# Nanobody substitutions at a helical surface of polyhydroxyalkanoic acid synthase

Target, polyhydroxyalkanoic acid synthase from an unclassified Lysobacter (possibly a single domain): MSHIHLRHAHTFDDAKARAAIDEIAQKLADKLGVVTQWEGNALNFQRSGVQGKIIMHPGELEIDAKLGMLFSAMKSTVESELKRILKDKF

Starting nanobody: EVQLVESGGGLVQPGGSLRLSCAASGFTYYDSVMAWFRQAPGKEREGVSGIKSDNGRTYYADSVKGRFTISSDNAKNTVYLQMNSLRPEDTAVYYCARLGFVRGPDGGLYPREYWGKGTLVTVSS

Predicted structure:
């Protein structure tokens, strides 16, 4: 129902950014139980009620996620926690 | 431990009404959402209605808007779903669910999601 769309600037090269995204993927799997899979330069993640991706761009990450009814109602909390995780890794 | 217990399901004729209840235990006061989902045989589980604990904001799927009403009694930690003008396509197992967040040892917020066992609603002439 709701979408989260974030962009996060960084100074990492592609290899370092990919390693950081792998750490984020592990954190998302631990917190939410999502299944993650790389597809080109995007890390897909999904579970019931959450579907999204982290897209690598030069100097920036883009996060796009769709939320089901439960997570949509808590969107501001989910978005704040995603921002916190991004800041911690980048 | 958190438990969610649904009640109020049953057999009803088209056009009839039912009131579902979901009693929660093991929770204290916190920002959370309680919601009803339903699953018909052979179909994916879908969201029906939800209510936020902090401000009472309600949510409805388009298919039930105007027919179903969610409400809460915070003193009893109970959420209700009043289902009016029931149709055969409303036949499903109805589940109560709750999502909240707890702070972990790393200082981050971790979602906690709880589900009831479900209550069957059958709408048939």
């Amino acid at each position: 129902m709701s979408h989260i769309h974030l962009r996060h600037a960084h100074t990492f090269d592609d290899a370092k950014a990919r390693a950081a995204i792998d750490e984020i993927a592990q954190k998302l799997a631990d917190k939410l139980g999502v299944v993650t899979q790389w597809e080109g330069n995007a890390l897909n993640f999904q579970r019931s009620g959450v579907q999204g991706k982290i897209i690598m761009h030069p100097g920036e990450l883009e996060i796009d996620a769709k939320l089901g009814m439960l997570f949509s109602a808590m969107k501001s909390t989910v978005e704040s926690e995603l921002k916190r995780i991004l800041k911690d890794k980048f | 431990e958190v438990q969610l217990v649904e009640s109020g399901g049953g057999l009803v004729q088209p056009g009839g009404s039912l009131r579902l209840s979901c009693a929660a235990s093991g929770f204290t006061y916190y920002d959370s959402v309680m919601a009803w989902f339903r699953q018909a045989p052979g179909k994916e589980r879908e969201g029906v209605s939800g209510i936020k604990s902090d401000n009472g904001r309600t949510y409805y799927a388009d298919s039930v808007k105007g027919r179903f009403t969610i409400s809460s009694d915070n003193a009893k930690n109970t959420v209700y779903l009043q289902m009016n003008s029931l149709r055969p396509e409303d036949t499903a197992v109805y589940y109560c669910a709750r999502l909240g967040f707890v702070r972990g040892p790393d200082g981050g917020l971790y979602p906690r999601e709880y589900w009831g066992k479900g209550t069957l609603v059958t709408v048939s002439s």

The site was mostly helical. Target Leu32, Met69, Leu70, Phe71, Ala73, Met74 and Val78 offered nonpolar surface, accompanied by Thr77 and the charged Lys27, Asp30, Lys31, Arg47, Glu81 and Arg84. Residues are numbered sequentially along each chain, not by an antibody scheme.

All structures and binding outcomes were computed, and none was measured experimentally. Each candidate carried substitutions in the nanobody and was compared with the incumbent, the best design up to that point.

## The nonpolar patch and its rim

Asp31Ser with Phe101Tyr produced much weaker predicted binding. In the starting design, Asp31 of CDR1 lay against target Met74, and Phe101 of CDR3 against Met74 and Thr77. The candidate could not be placed reliably on the target. An added hydroxyl may have suited this largely nonpolar surface poorly, but the pair did not isolate that effect.

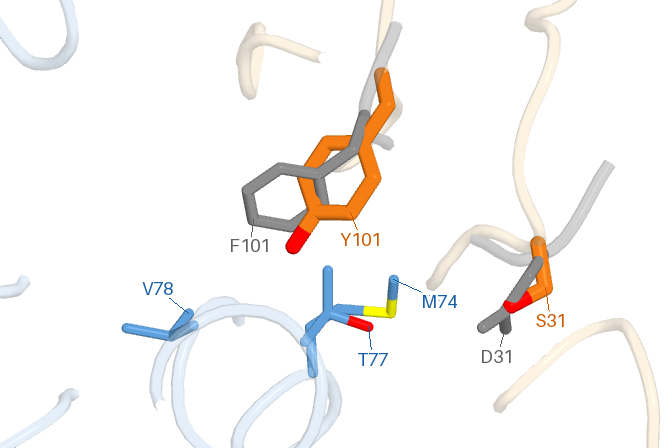
Phe101Tyr and Asp31Ser, laid onto the earlier design's pose, near target Met74, Thr77 and Val78, with old side chains gray, new ones orange and target residues blue. These views use one predicted model apiece and draw its polar contacts as dashes; the text follows the consensus of the predictions, so the two can differ.

The candidate combining Tyr59Ile and Tyr110Lys was predicted to bind far less tightly than the incumbent. In CDR2, position 59 exchanged target Ala73 for Met69. In CDR3, Tyr110 had rested on target Lys31, whereas lysine only grazed Asp30 and Lys31. Binder Asp106 gained a salt bridge to Lys31, but Leu109 lost its backbone hydrogen bond there.

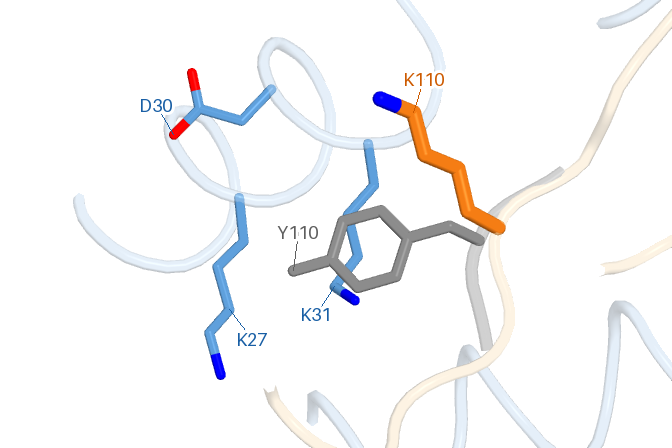
Tyr110Lys near target Lys27, Asp30 and Lys31.

The Gly108Gln and Leu109Val candidate was dropped, with worse predicted binding. Glutamine added a hydrogen bond to target Lys31 and packing on Arg84. Valine touched target Glu81 but lacked the leucine's backbone hydrogen bonds to Lys31 and Glu81. Binder Val33 and Leu99 also lost nonpolar contacts, which may have outweighed the gains.

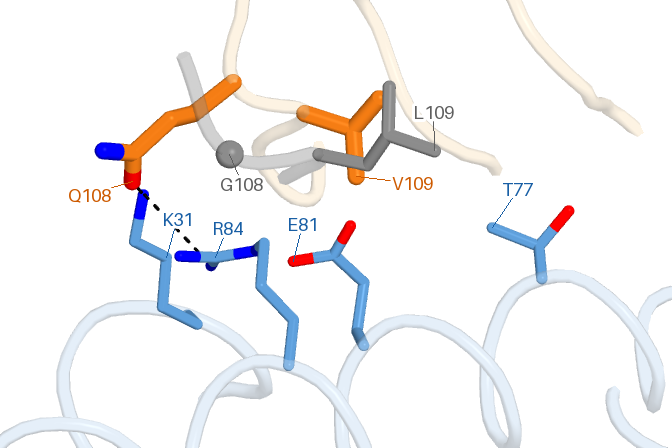
Leu109Val and Gly108Gln near target Lys31, Glu81 and Arg84.

With Asp31Glu and Leu99Lys, predicted affinity sank far below the incumbent's, and no dependable pose emerged. Leu99 of CDR3 had nestled against target Leu70, Phe71 and Met74. Burying a charge there would plausibly be costly, although the longer acid at position 31 may have contributed.

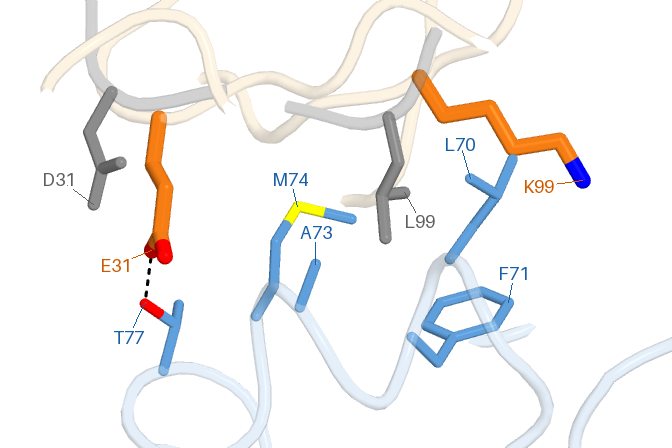
Leu99Lys and Asp31Glu near target Leu70, Phe71 and Met74.

## CDR3 and the charged edge

Gly107Ile with Glu113Gln gave much weaker predicted binding. Neither residue at position 107 held a steady target contact. Glu113 had formed a salt bridge with target Arg47 and touched Leu70, while the neutral glutamine merely brushed Arg47. The backbone bond from binder Leu109 to target Lys31 also disappeared. Either substitution could have been responsible.

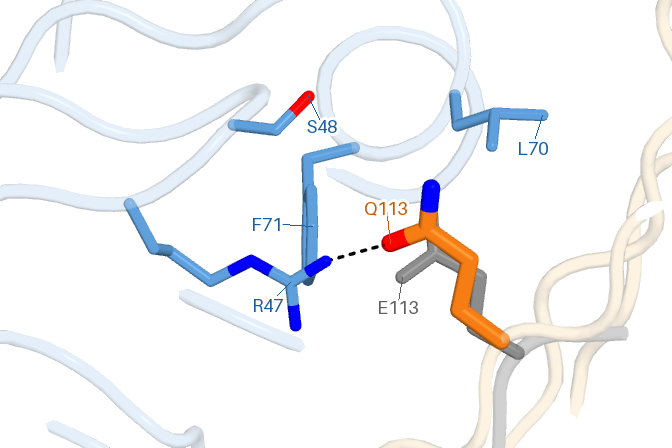
Glu113Gln near target Arg47, Leu70 and Phe71.

Gly107Phe alone was modelled to bind less tightly than the incumbent. Neither side engaged the other steadily at this position, so contacts did not explain the loss. Glycine may have permitted a loop shape unfavorable to both phenylalanine and isoleucine.

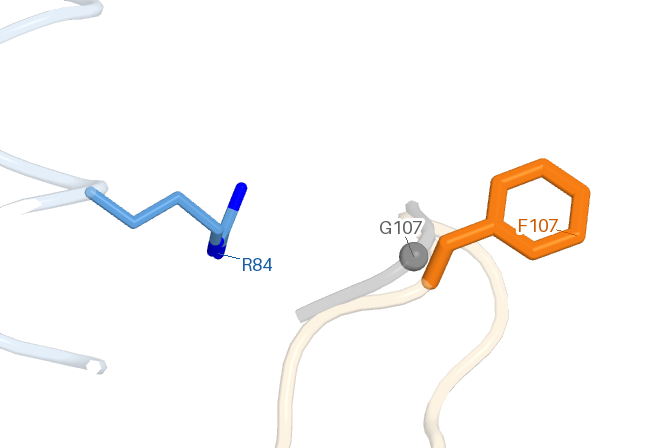
Gly107Phe with target Arg84.

Pro111Gly improved predicted binding and became the incumbent. Proline had packed against target Leu32 and Phe71, whereas glycine made a backbone-to-backbone hydrogen bond with Lys31. Proline lacks an amide hydrogen, so its replacement may have enabled that bond. Binder Tyr30 and Asp31 also gained contact with target Thr77, while Leu109 lost its bond to Lys31 and Glu113 its packing on Leu70.

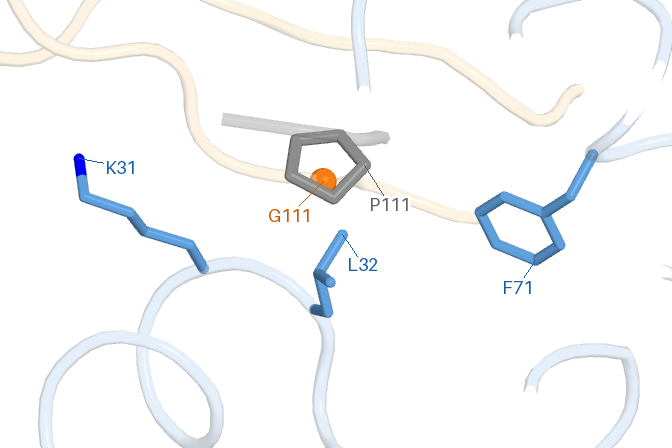
Pro111Gly near target Lys31, Leu32 and Phe71.

For Tyr59Ile with Leu109Arg, predicted affinity fell below that of the new incumbent. Arginine formed a salt bridge with target Glu81, but the backbone hydrogen bond to that residue was gone. Isoleucine retained target Met69 and lost Ala73. The new charge pair apparently did not offset these losses.

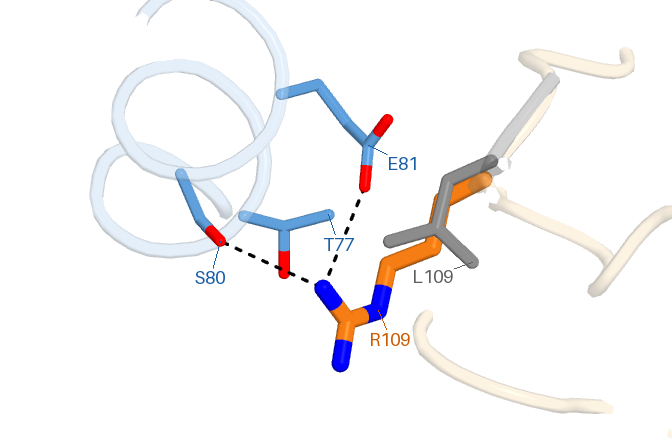
Leu109Arg near target Thr77, Ser80 and Glu81.

Tyr110Ala with Gly111Tyr produced tighter predicted binding, and both were carried forward. Alanine gave up target Asp30 but stayed against Lys31. Tyr111 preserved the backbone bond to Lys31 and laid its ring against target Leu32, Arg47 and Phe71. It thus combined the glycine's bond with packing like the proline's, a plausible but unisolated source of the gain.

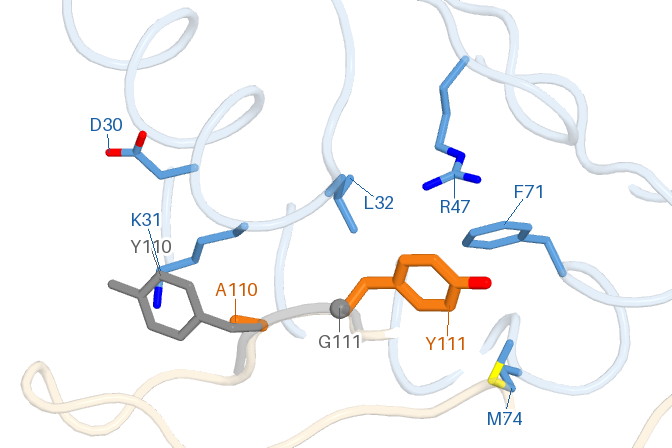
Gly111Tyr and Tyr110Ala near target Lys31, Leu32, Arg47 and Phe71.

The candidate bearing Gly104Thr and Leu109Lys was predicted to bind more tightly still and replaced the incumbent. Gly104 had made no steady contact, but threonine hydrogen-bonded to target Lys31. Lys109 kept the backbone bond to target Glu81, unlike the earlier valine and arginine, and added packing on Thr77. Both substitutions may have helped.

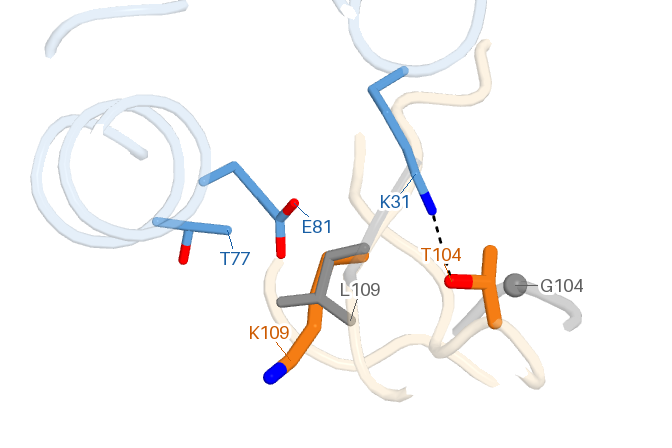
Leu109Lys and Gly104Thr near target Lys31, Thr77 and Glu81.

## The surface around target Met74 and Thr77

Asp31Leu with Asp106Ser was set aside, with worse predicted binding. Asp31 had touched target Met74 and hydrogen-bonded to Thr77, and Asp106 had formed salt bridges with target Lys31 and Arg84. Neither replacement maintained contact, and binder Thr104 lost its bond to Lys31.

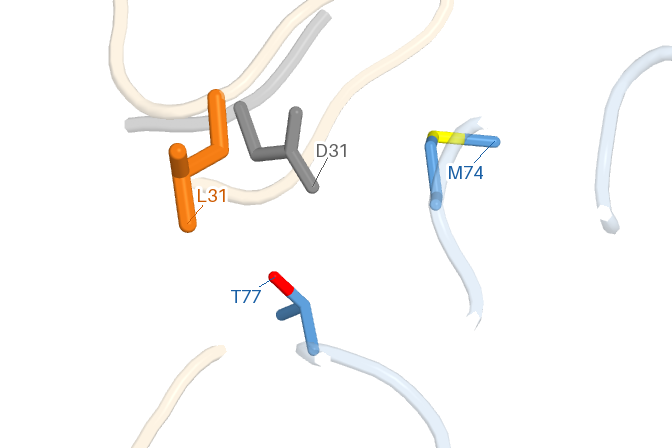
Asp31Leu near target Met74 and Thr77.

With Gly50Val and Phe101His, predicted affinity dropped far below the incumbent's. Valine in CDR2 reached target Met69, where glycine had only skimmed Leu70. Phe101 had spanned target Leu32, Met74, Thr77 and Val78, but histidine kept only Met74. The smaller, more polar ring probably filled this hydrophobic spot less well.

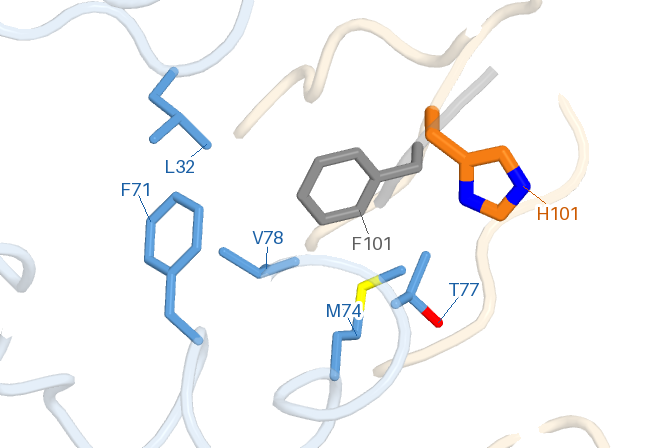
Phe101His near target Leu32, Met74, Thr77 and Val78.

Gly100Ser with Glu113Leu left predicted binding essentially unaltered, and the incumbent stayed. Serine lost the glycine's faint contact with target Met74, and leucine gave up the Arg47 salt bridge. Binder Val33 and Leu99 regained nonpolar contacts, perhaps in compensation. The bridge therefore appeared dispensable in this setting.

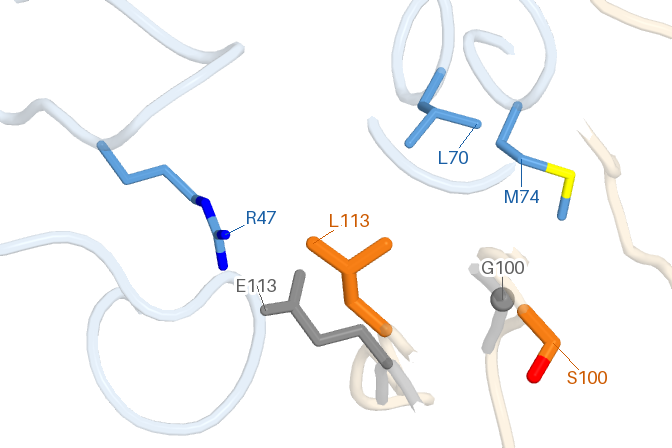
Glu113Leu and Gly100Ser near target Arg47, Leu70 and Met74.

The Ser32Ala candidate was modelled to bind about as tightly as the incumbent and was not retained. This CDR1 serine had scarcely reached target Met74, and alanine made no lasting contact, suggesting that the hydroxyl contributed little.

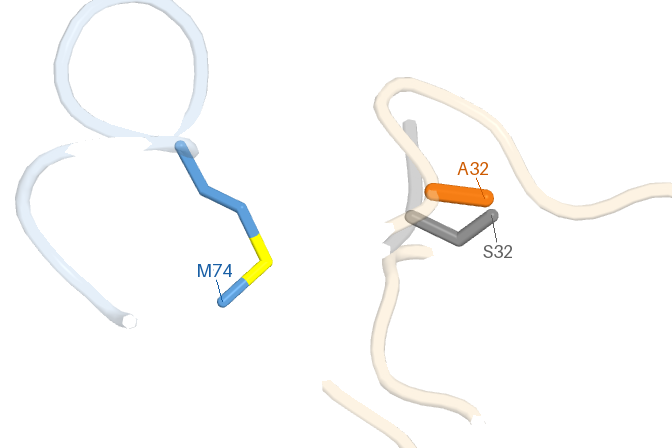
Ser32Ala near target Met74.

Asp31Lys with Tyr111Trp was discarded, with far worse predicted binding. Lysine kept target Met74 but lost Thr77. Tryptophan retained the backbone bond to target Lys31 and contact with Phe71, but exchanged Arg47 for Leu70 and Met74. Binder Ala35 and framework Phe37 lost Leu70, so the larger ring may have crowded the existing packing.

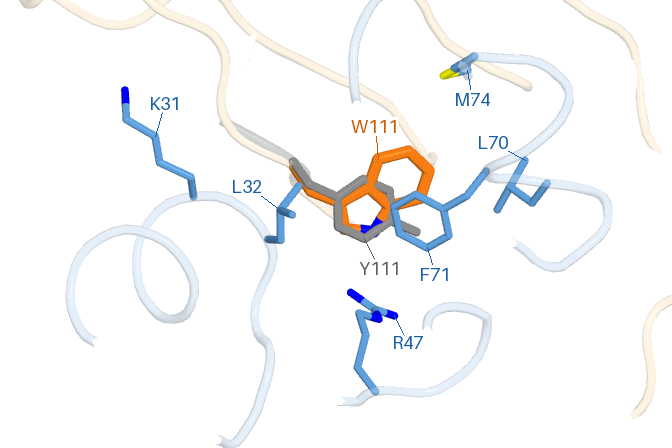
Tyr111Trp near target Lys31, Arg47, Leu70, Phe71 and Met74.

For Tyr59Val with Phe101Thr, predicted affinity lay far below the incumbent's. Valine lost target Ala73, as isoleucine had. Threonine only grazed target Thr77, abandoning the phenylalanine's hydrophobic contacts. Binder Asp106 also approached target Glu81, a potentially repulsive pairing.

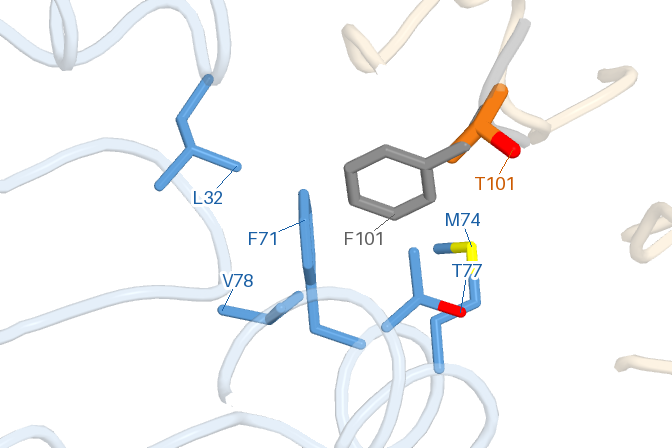
Phe101Thr near target Leu32, Met74, Thr77 and Val78.

Tyr30His produced no appreciable change in predicted binding and was not adopted. The CDR1 tyrosine had leaned on target Thr77, while histidine held no steady contact, implying that this packing was peripheral.

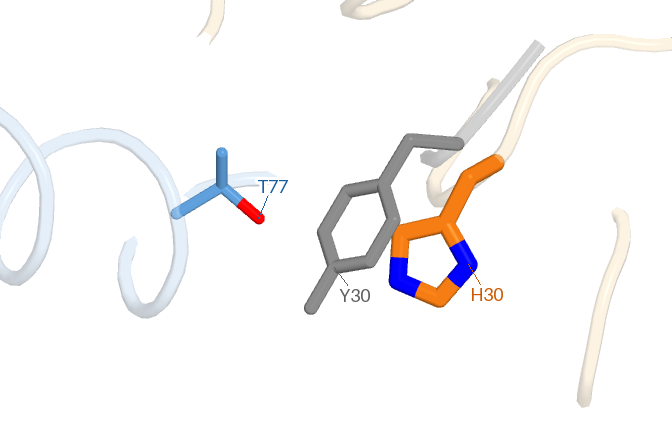
Tyr30His near target Thr77.

Asp31Ser alone was predicted to bind about as tightly as the incumbent, which remained in place. Serine lost target Met74 and the hydrogen bond to Thr77 at little apparent cost. This pointed to Phe101Tyr as the likelier cause of the first candidate's decline, although the background sequences differed.

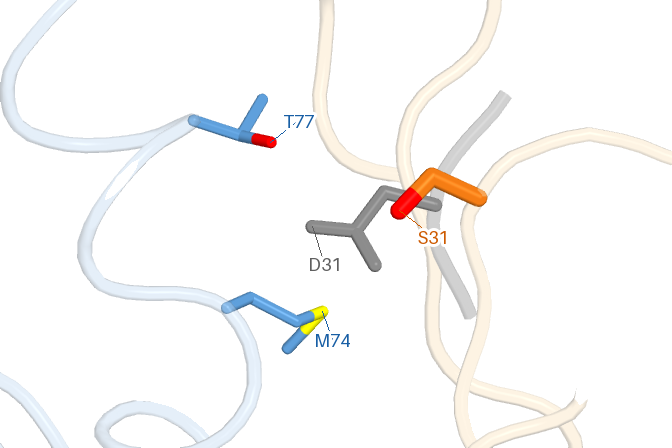
Asp31Ser near target Met74 and Thr77.

## The interface as a whole

The best design differed from the start by Gly104Thr, Leu109Lys, Tyr110Ala and Pro111Tyr, all in CDR3. It was predicted to bind far better, with a confidently modelled interface.

Final nanobody: EVQLVESGGGLVQPGGSLRLSCAASGFTYYDSVMAWFRQAPGKEREGVSGIKSDNGRTYYADSVKGRFTISSDNAKNTVYLQMNSLRPEDTAVYYCARLGFVRTPDGGKAYREYWGKGTLVTVSS

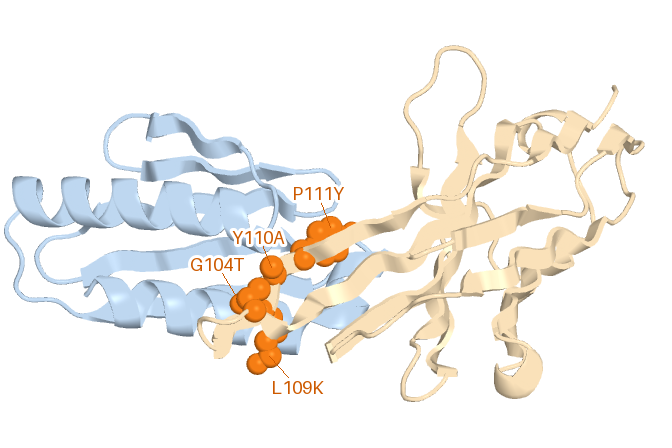
The whole final complex, with the target pale blue, the binder pale orange and side chains that differ from the start as orange spheres.

The predictions favored hydrophobic coverage of the target's patch, with binder Phe101 over Leu32, Met74, Thr77 and Val78, binder Leu99 and Phe37 on Leu70, and binder Tyr59 across Met69 and Ala73. Position 111 did best with tyrosine, which joined a backbone bond to target Lys31 with ring packing on Arg47 and Phe71.

At the charged edge, the favored arrangement placed a hydroxyl at binder position 104 against target Lys31, an acid at 106 between Lys31 and Arg84, and a lysine at 109 that preserved the backbone bond to Glu81. Alanine sufficed at 110. Binder positions 30 and 32 tolerated the changes tried, as did 31 with serine and 113 with leucine.

The predictions argued against proline at binder position 111 and bulk at 107. They also disfavored charge at 99, smaller or more polar residues at 101, branched aliphatic residues at 59 and tryptophan at 111, though each of these was tested only alongside another substitution.